The target is 3-hydroxyacyl-[acyl-carrier-protein] dehydratase FabZ from Lactobacillaceae.

Target sequence: MSILNTQQIQEILPHRYPMLMLDTVEELVPGERAVAIKNISINEEIFQGHFPGNPTFPGALTVEALAQTGAVALLSMPEFKGKTAYFGGIKKARYRRMVRPGDQLRLEVTLDRLRGPIGTGKGIVWVGDKKATTAELTFIIGD

Starting minibinder: STLREQVIAAIREYARRNGLDLTVEPTDDPEAEPGVLDAEVSLKQPDSPAAFALMSLFGRREEDILAELRR

The two are predicted to dock like this:
Amino acid sequence: MSILNTQQIQEILPHRYPMLMLDTVEELVPGERAVAIKNISINEEIFQGHFPGNPTFPGALTVEALAQTGAVALLSMPEFKGKTAYFGGIKKARYRRMVRPGDQLRLEVTLDRLRGPIGTGKGIVWVGDKKATTAELTFIIGD
Amino acid sequence: STLREQVIAAIREYARRNGLDLTVEPTDDPEAEPGVLDAEVSLKQPDSPAAFALMSLFGRREEDILAELRR
Repeated sequence: MSILNTQQIQEILPHRYPMLMLDTVEELVPGERAVAIKNISINEEIFQGHFPGNPTFPGALTVEALAQTGAVALLSMPEFKGKTAYFGGIKKARYRRMVRPGDQLRLEVTLDRLRGPIGTGKGIVWVGDKKATTAELTFIIGD
Repeated sequence: STLREQVIAAIREYARRNGLDLTVEPTDDPEAEPGVLDAEVSLKQPDSPAAFALMSLFGRREEDILAELRR
């Protein structure tokens, strides 16, 4: 059973349809770690253009999903309630595997210690037992 | 000389033309799916349309990336 459903995620994140990507949160340690799920369906609007006849989930959106997962971990802290986590950059991203309709993404983010309004963390996108994407993430916390 | 080298060169040229602060360096990850670009990528401030378009190509086959960037 998930820790957070979509309504509960929306109480933490400002993202809404169509930008909110997280279906559920399976693990949450505020300020430290989150694990979320996104299911990849053939009827997602992105597949209209990416790419006709060869649906592939964009690498940029796998990193965006990690960013939203990290934002759940950050914004679940009481001191950041009501704030926004802005995505500040991508470091050392690797895209190891194609992501396709039918895949379930397990999105793991572990946060480093905060330095003022700047958070950093490490993200892994899993499909089964294989890493599809890994990245180092930077967040800026603000209003 | 390789397809990988051509893809990385095309990515770097796209980033240069669009003023993107991108680093891309080849890597040797034995867990990477064959035919997918095996490189380490960093991008500051990835919020422009050009940055999103470029980053959307990662995770694809190298030949498809190259074809897209040569259009």

All structures and outcomes here are computed predictions, and none has been confirmed by experiment.

What happens with binder mutations A32V and R60Y, where Ala32 grazes target Arg96 and Arg60 rests on target Phe51? Predicted binding is stronger, and both are carried forward. Val32 packs against target Arg96, while Tyr60 contacts target His50, Phe51, Thr56 and Pro58, hydrogen bonding to His50 and the Thr56 backbone. Added packing may explain this, but neither mutation can be credited alone.

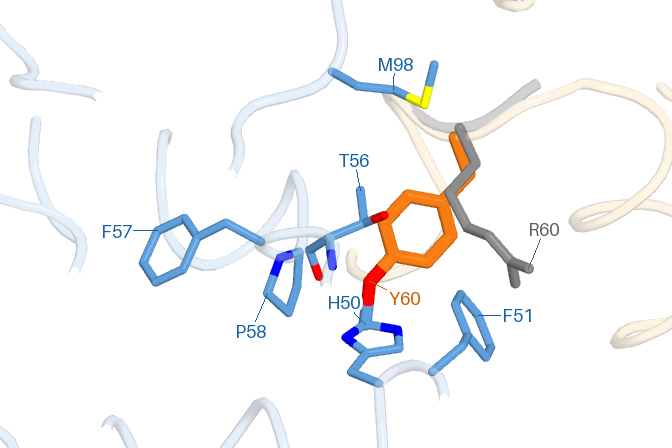
R60Y beside target His50, Phe51, Thr56 and Pro58, with the old side chain gray, the new orange and the target blue. In every panel, a dashed line is a polar contact in that particular model; a bond that most other predictions lack is treated as absent in the text.

On the binder's second strand, Glu40 forms a salt bridge with target Arg94, and Ser42 hydrogen bonds to the target's Lys92 backbone. How do E40Q and S42F fare? They underperform the best design so far in silico. Both new residues touch the target, Phe42 at Lys91 and Lys92, but packing apparently cannot replace the two polar links.

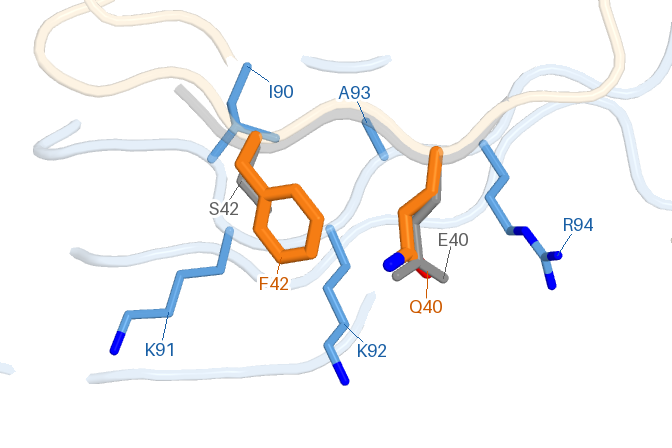
E40Q and S42F near target Lys91, Lys92 and Arg94.

Binder loop residue Pro46 lies against target Phe87 and Gly89, and Phe58 against target Tyr95. What do P46E and F58Y bring? The step is a predicted loss. Tyr58 keeps the old contacts, while Glu46 shifts to target Ile90. A charged side chain may suit this nonpolar patch less than proline does.

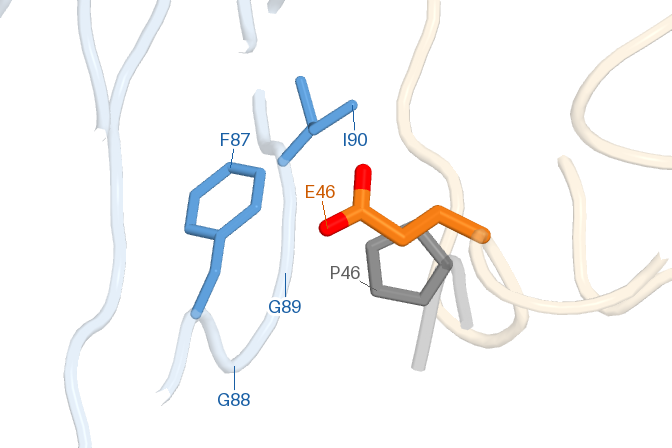
P46E beside target Phe87, Gly89 and Ile90.

What about E31K and F58L, where Glu31 has a backbone hydrogen bond with target Arg97 and Phe58 meets target Tyr95? The pair is expected to hurt. Leu58 preserves the contacts, but Lys31 only brushes target Arg96 and Arg97, whose positive charges plausibly repel it.

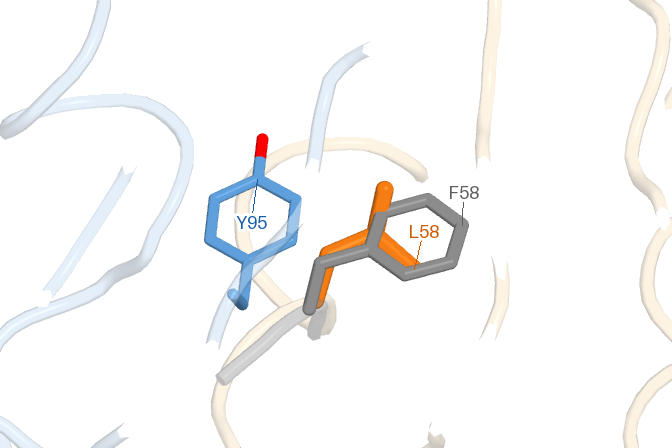
F58L next to target Tyr95.

How does the binder respond to E40A and F58T, which replace the partners of target Arg94 and Tyr95? Predicted binding is much weaker. Both smaller residues still touch those partners, but Ala40 cannot form the salt bridge, and Thr58 loses a backbone hydrogen bond with target Gly59. Both losses may contribute.

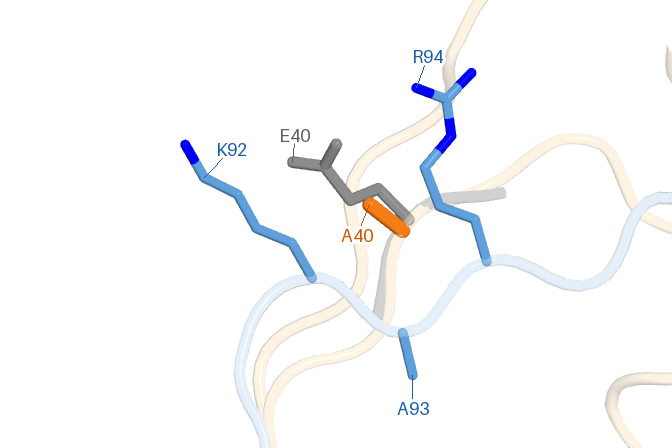
E40A beside target Lys92 and Arg94.

Phe52, in the binder's second helix, covers target Ala60 and Leu61, while Pro46 meets target Phe87 and Gly89. What follows from P46G and F52P? The variant underperforms in silico. Neither new residue holds a steady contact, and binder Met55 lets go of target Ala60. Proline probably distorts the helix, and glycine has no side chain to pack.

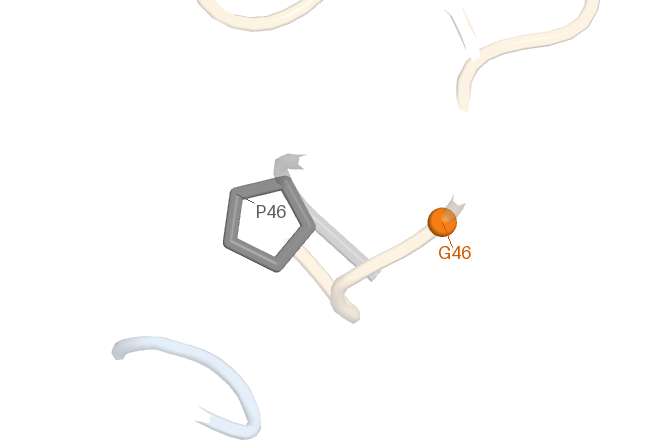
P46G, with the old binder laid onto the new pose.

Binder Val41 pairs its backbone with target Lys92 and Ala93, beside the Glu40 salt bridge. What do E40K and V41G do? They bring a large predicted loss, and the binder cannot be placed reliably. Lysine may repel target Arg94, while flexible glycine may loosen the strand.

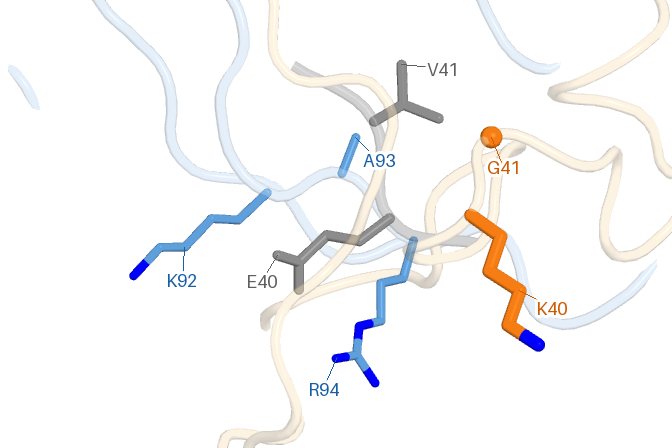
E40K and V41G laid onto the earlier pose, near target Lys92, Ala93 and Arg94.

In a binder loop, Asp29 forms salt bridges with target Arg94 and Arg96, and Val32 touches the latter. Do D29E and V32Y matter? Predicted binding is about the same, so neither is kept. Glu29 bridges only to target Arg94, while Tyr32 spreads over target Arg94, Tyr95 and Arg96, perhaps offsetting the lost bridge.

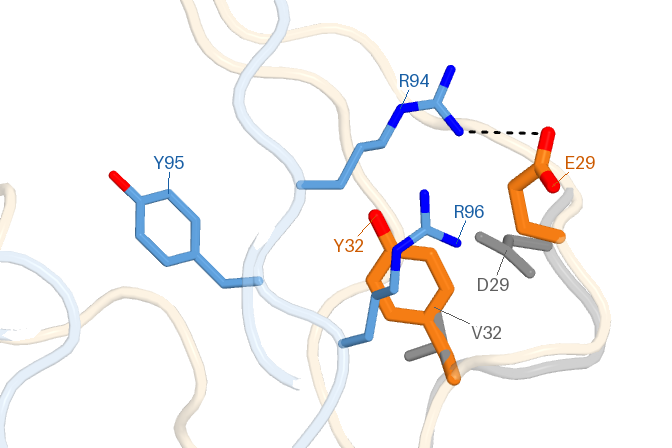
D29E and V32Y along target Arg94, Tyr95 and Arg96.

Target Tyr95 is grazed by binder Leu37 and contacted more fully by Phe58. What comes of L37R and F58Y? The design underperforms badly in silico, with no dependable pose. A charge near this nonpolar contact may be disruptive, but there are no contacts to confirm it.

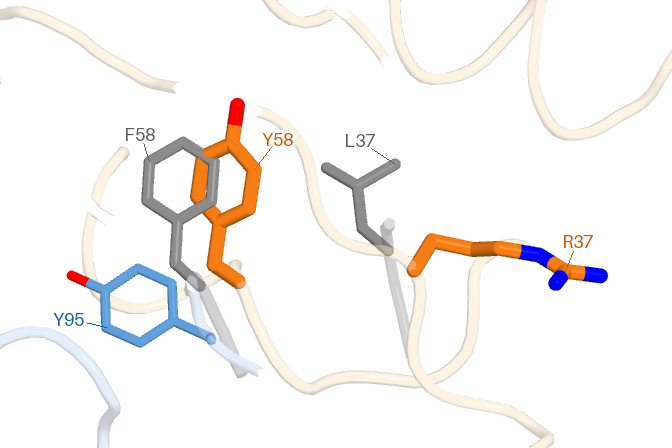
L37R and F58Y around target Tyr95.

How do E40R and L43I fare, given that Glu40 pairs with target Arg94 and Leu43 bonds to the target's Ile90 backbone? They are expected to hurt. Ile43 retains its bond and adds packing, whereas Arg40 puts a positive charge close to target Arg94. Trading attraction for repulsion is the likelier cause.

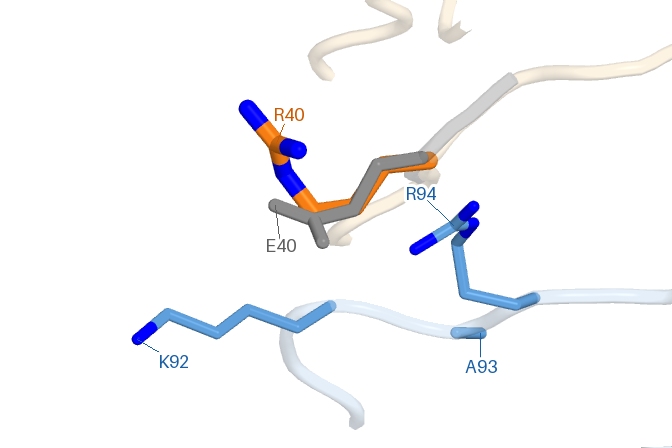
E40R beside target Lys92 and Arg94.

Binder Glu33 touches target Arg97 and hydrogen bonds to the backbones of target Arg96 and Met98. What if E33R joins E40M, which replaces the partner of target Arg94? The predicted loss is large. Arg33 loses the bond to target Met98 and sits near the like-charged Arg97, while Met40 forms no salt bridge. Removing two acids probably spoils the match to this basic surface.

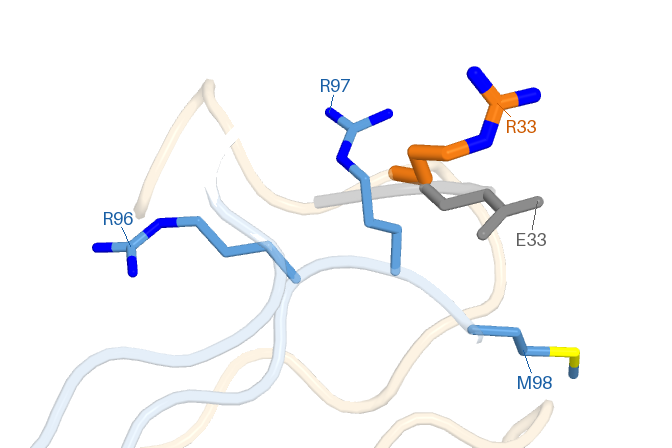
E33R near target Arg96, Arg97 and Met98.

Binder Met55 sits in a helix against target Ala60. What results from M55I together with E40A, opposite target Arg94? Predicted binding is weaker. Ile55 keeps its contacts, but binder Phe52 slips off target Ala60 and the salt bridge disappears. Either change could be responsible.

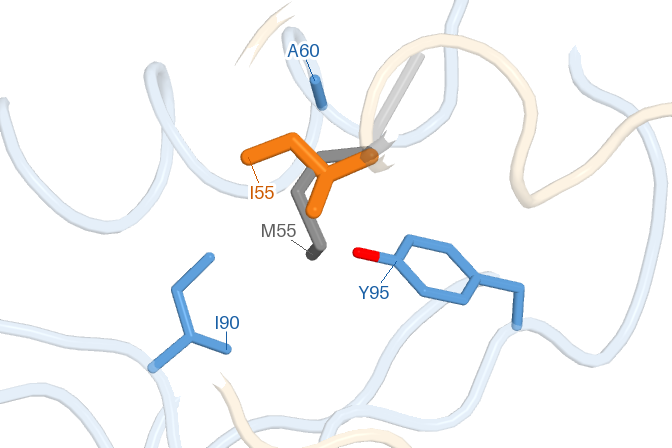
M55I among target Ala60, Ile90 and Tyr95.

Binder Gly59 lightly touches target Tyr95, Arg97 and Met98. How does G59F fare alongside E40N, at the bridge to target Arg94? This step is expected to hurt greatly, and no trustworthy pose emerges. Besides the missing charge, a bulky ring may not fit where the loop had glycine.

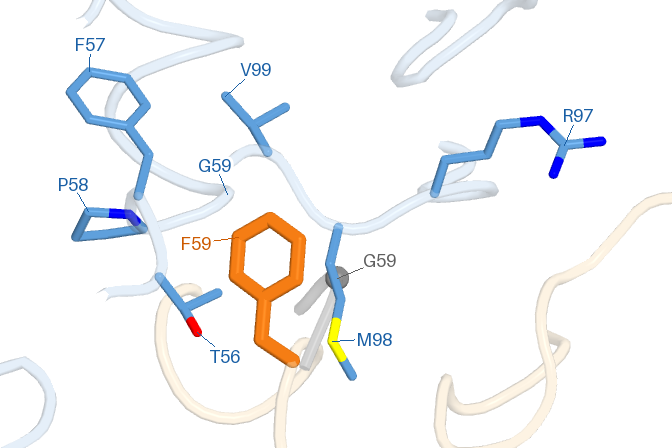
G59F near target Pro58, Gly59, Arg97 and Met98.

What about E33V and F58L, at the binder's contacts with target Arg96 to Met98 and with target Tyr95? The result is essentially unchanged in silico, and neither is adopted. Val33 loses the bond to target Met98 but keeps its backbone bond with target Arg96, and Leu58 still meets target Tyr95. Those surviving contacts seem to suffice.

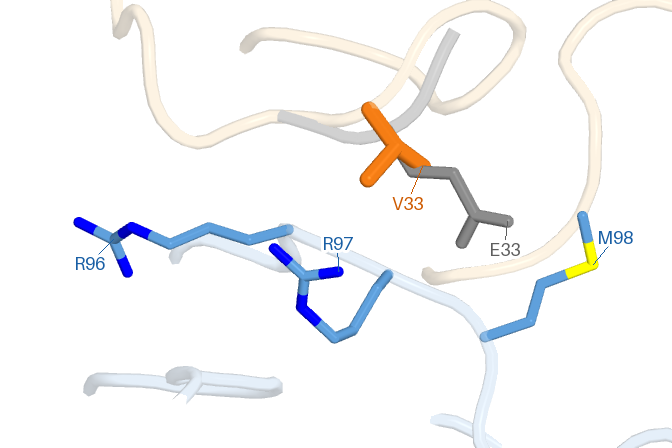
E33V beside target Arg96, Arg97 and Met98.

What do E40L and V41L do to the binder strand that runs along target Lys92, Ala93 and Arg94? Predicted binding is far weaker, and the binder's placement becomes uncertain. Leucine cannot form the salt bridge at position 40, and it may support the strand less well than beta-branched valine at 41.

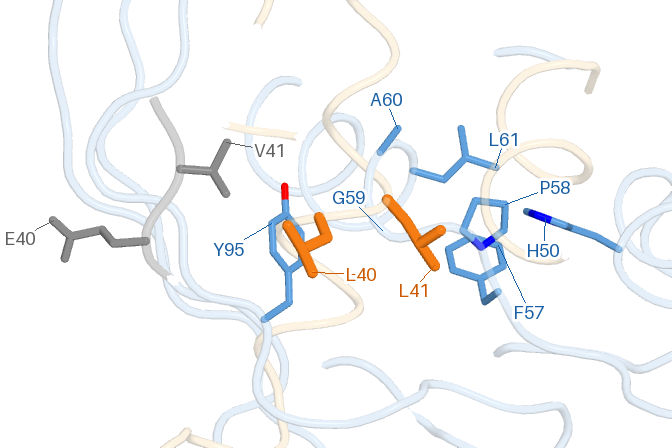
E40L and V41L laid onto the earlier pose, with target His50, Ala60, Leu61 and Tyr95.

Binder Glu33 lies against target Arg97, and Tyr60 hydrogen bonds to target His50 and Thr56. How do E33D and Y60M compare? They strongly outperform the best design so far in silico, and both are kept. Asp33 gains a salt bridge with target Arg97. Met60 rests on target Phe51 and Thr56, while binder Ser56 now reaches target His50 and Pro58. Removing the ring may let the helix settle closer.

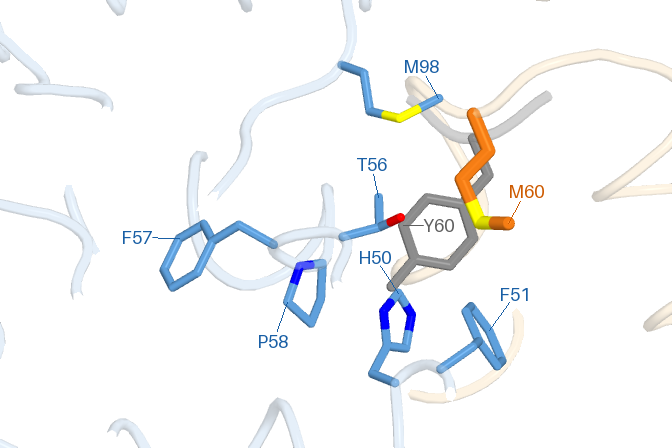
Y60M beside target His50, Phe51, Thr56 and Pro58.

Binder Gly59 now shares a backbone hydrogen bond with target Met98, and Val41 still pairs with target Lys92 and Ala93. What follows from V41A and G59I? A large predicted loss results. Ala41 keeps its pairing, but Ile59 exchanges its bond for packing, and binder Met55 and Ser56 lose bonds to target Ala60 and His50. Bulk at 59 probably displaces the neighbouring helix.

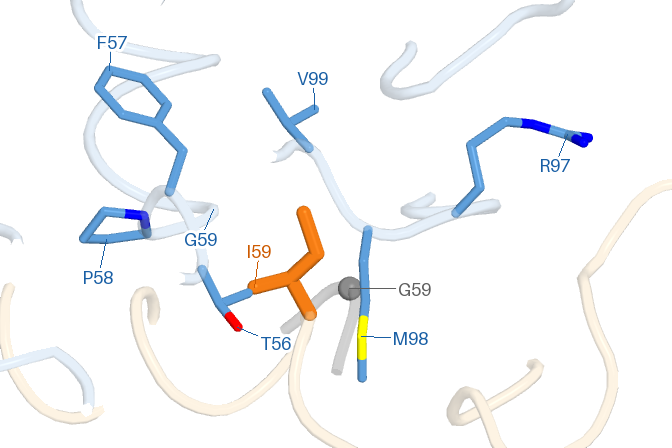
G59I among target Pro58, Gly59, Arg97 and Met98.

What happens with D33E and M60G, where Asp33 bridges to target Arg97 and Met60 touches target Phe51 and Thr56? Predicted binding holds roughly level, so the best design so far stays. Glu33 bridges to target Arg100 instead, and Gly60 makes little contact. This variant differs from the first step's design only by glycine replacing Tyr60, suggesting that shedding tyrosine drove much of the gain from E33D and Y60M.

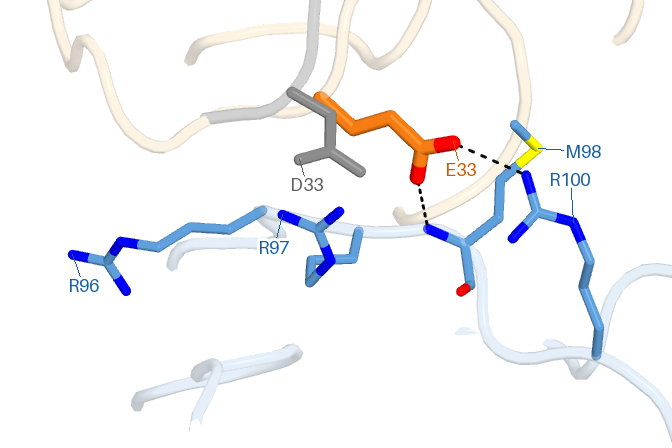
D33E near target Arg96, Arg97, Met98 and Arg100.

Binder Gln6, in the first helix, has no lasting target contact, while Glu31 engages target Arg96 and Arg97. Do Q6E and E31D change anything? The step is about neutral in silico and is not kept. Glu6 stays off the interface, and Asp31 forms salt bridges with both arginines. The contacts do not explain why the extra bridge adds nothing.

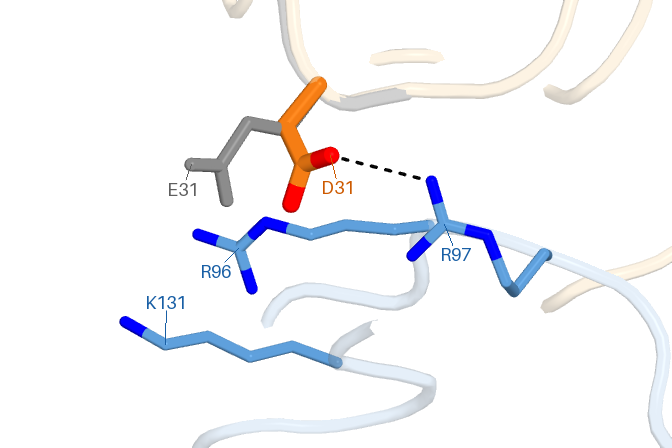
E31D beside target Arg96, Arg97 and Lys131.

The best design overall carries A32V, E33D and R60M, and its predicted binding is far stronger than the starting design's: STLREQVIAAIREYARRNGLDLTVEPTDDPEVDPGVLDAEVSLKQPDSPAAFALMSLFGMREEDILAELRR

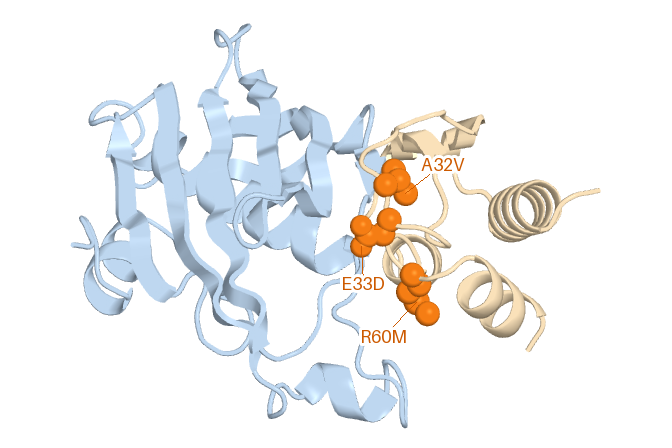
The final complex, with the target pale blue, the binder pale orange and the mutated side chains as orange spheres.

The predictions favor acidic binder residues at 29, 31, 33 and 40, facing target Arg94, Arg96 and Arg97. Position 33 also tolerates valine, whereas every variant replacing Glu40 fares worse, though always with a second mutation. Binder residues 41 to 43 pair with the target strand from Ile90 to Ala93, with valine favored at 41. Nonpolar Val32, Pro46, Phe52, Met55 and Phe58 supply packing, and leucine can serve at 58. Glycine is favored at 59, and methionine or glycine over tyrosine at 60. The changes to avoid appear to be positive charges facing the target's arginines, glycine in the pairing strand, proline in the contact helix and bulk at 59.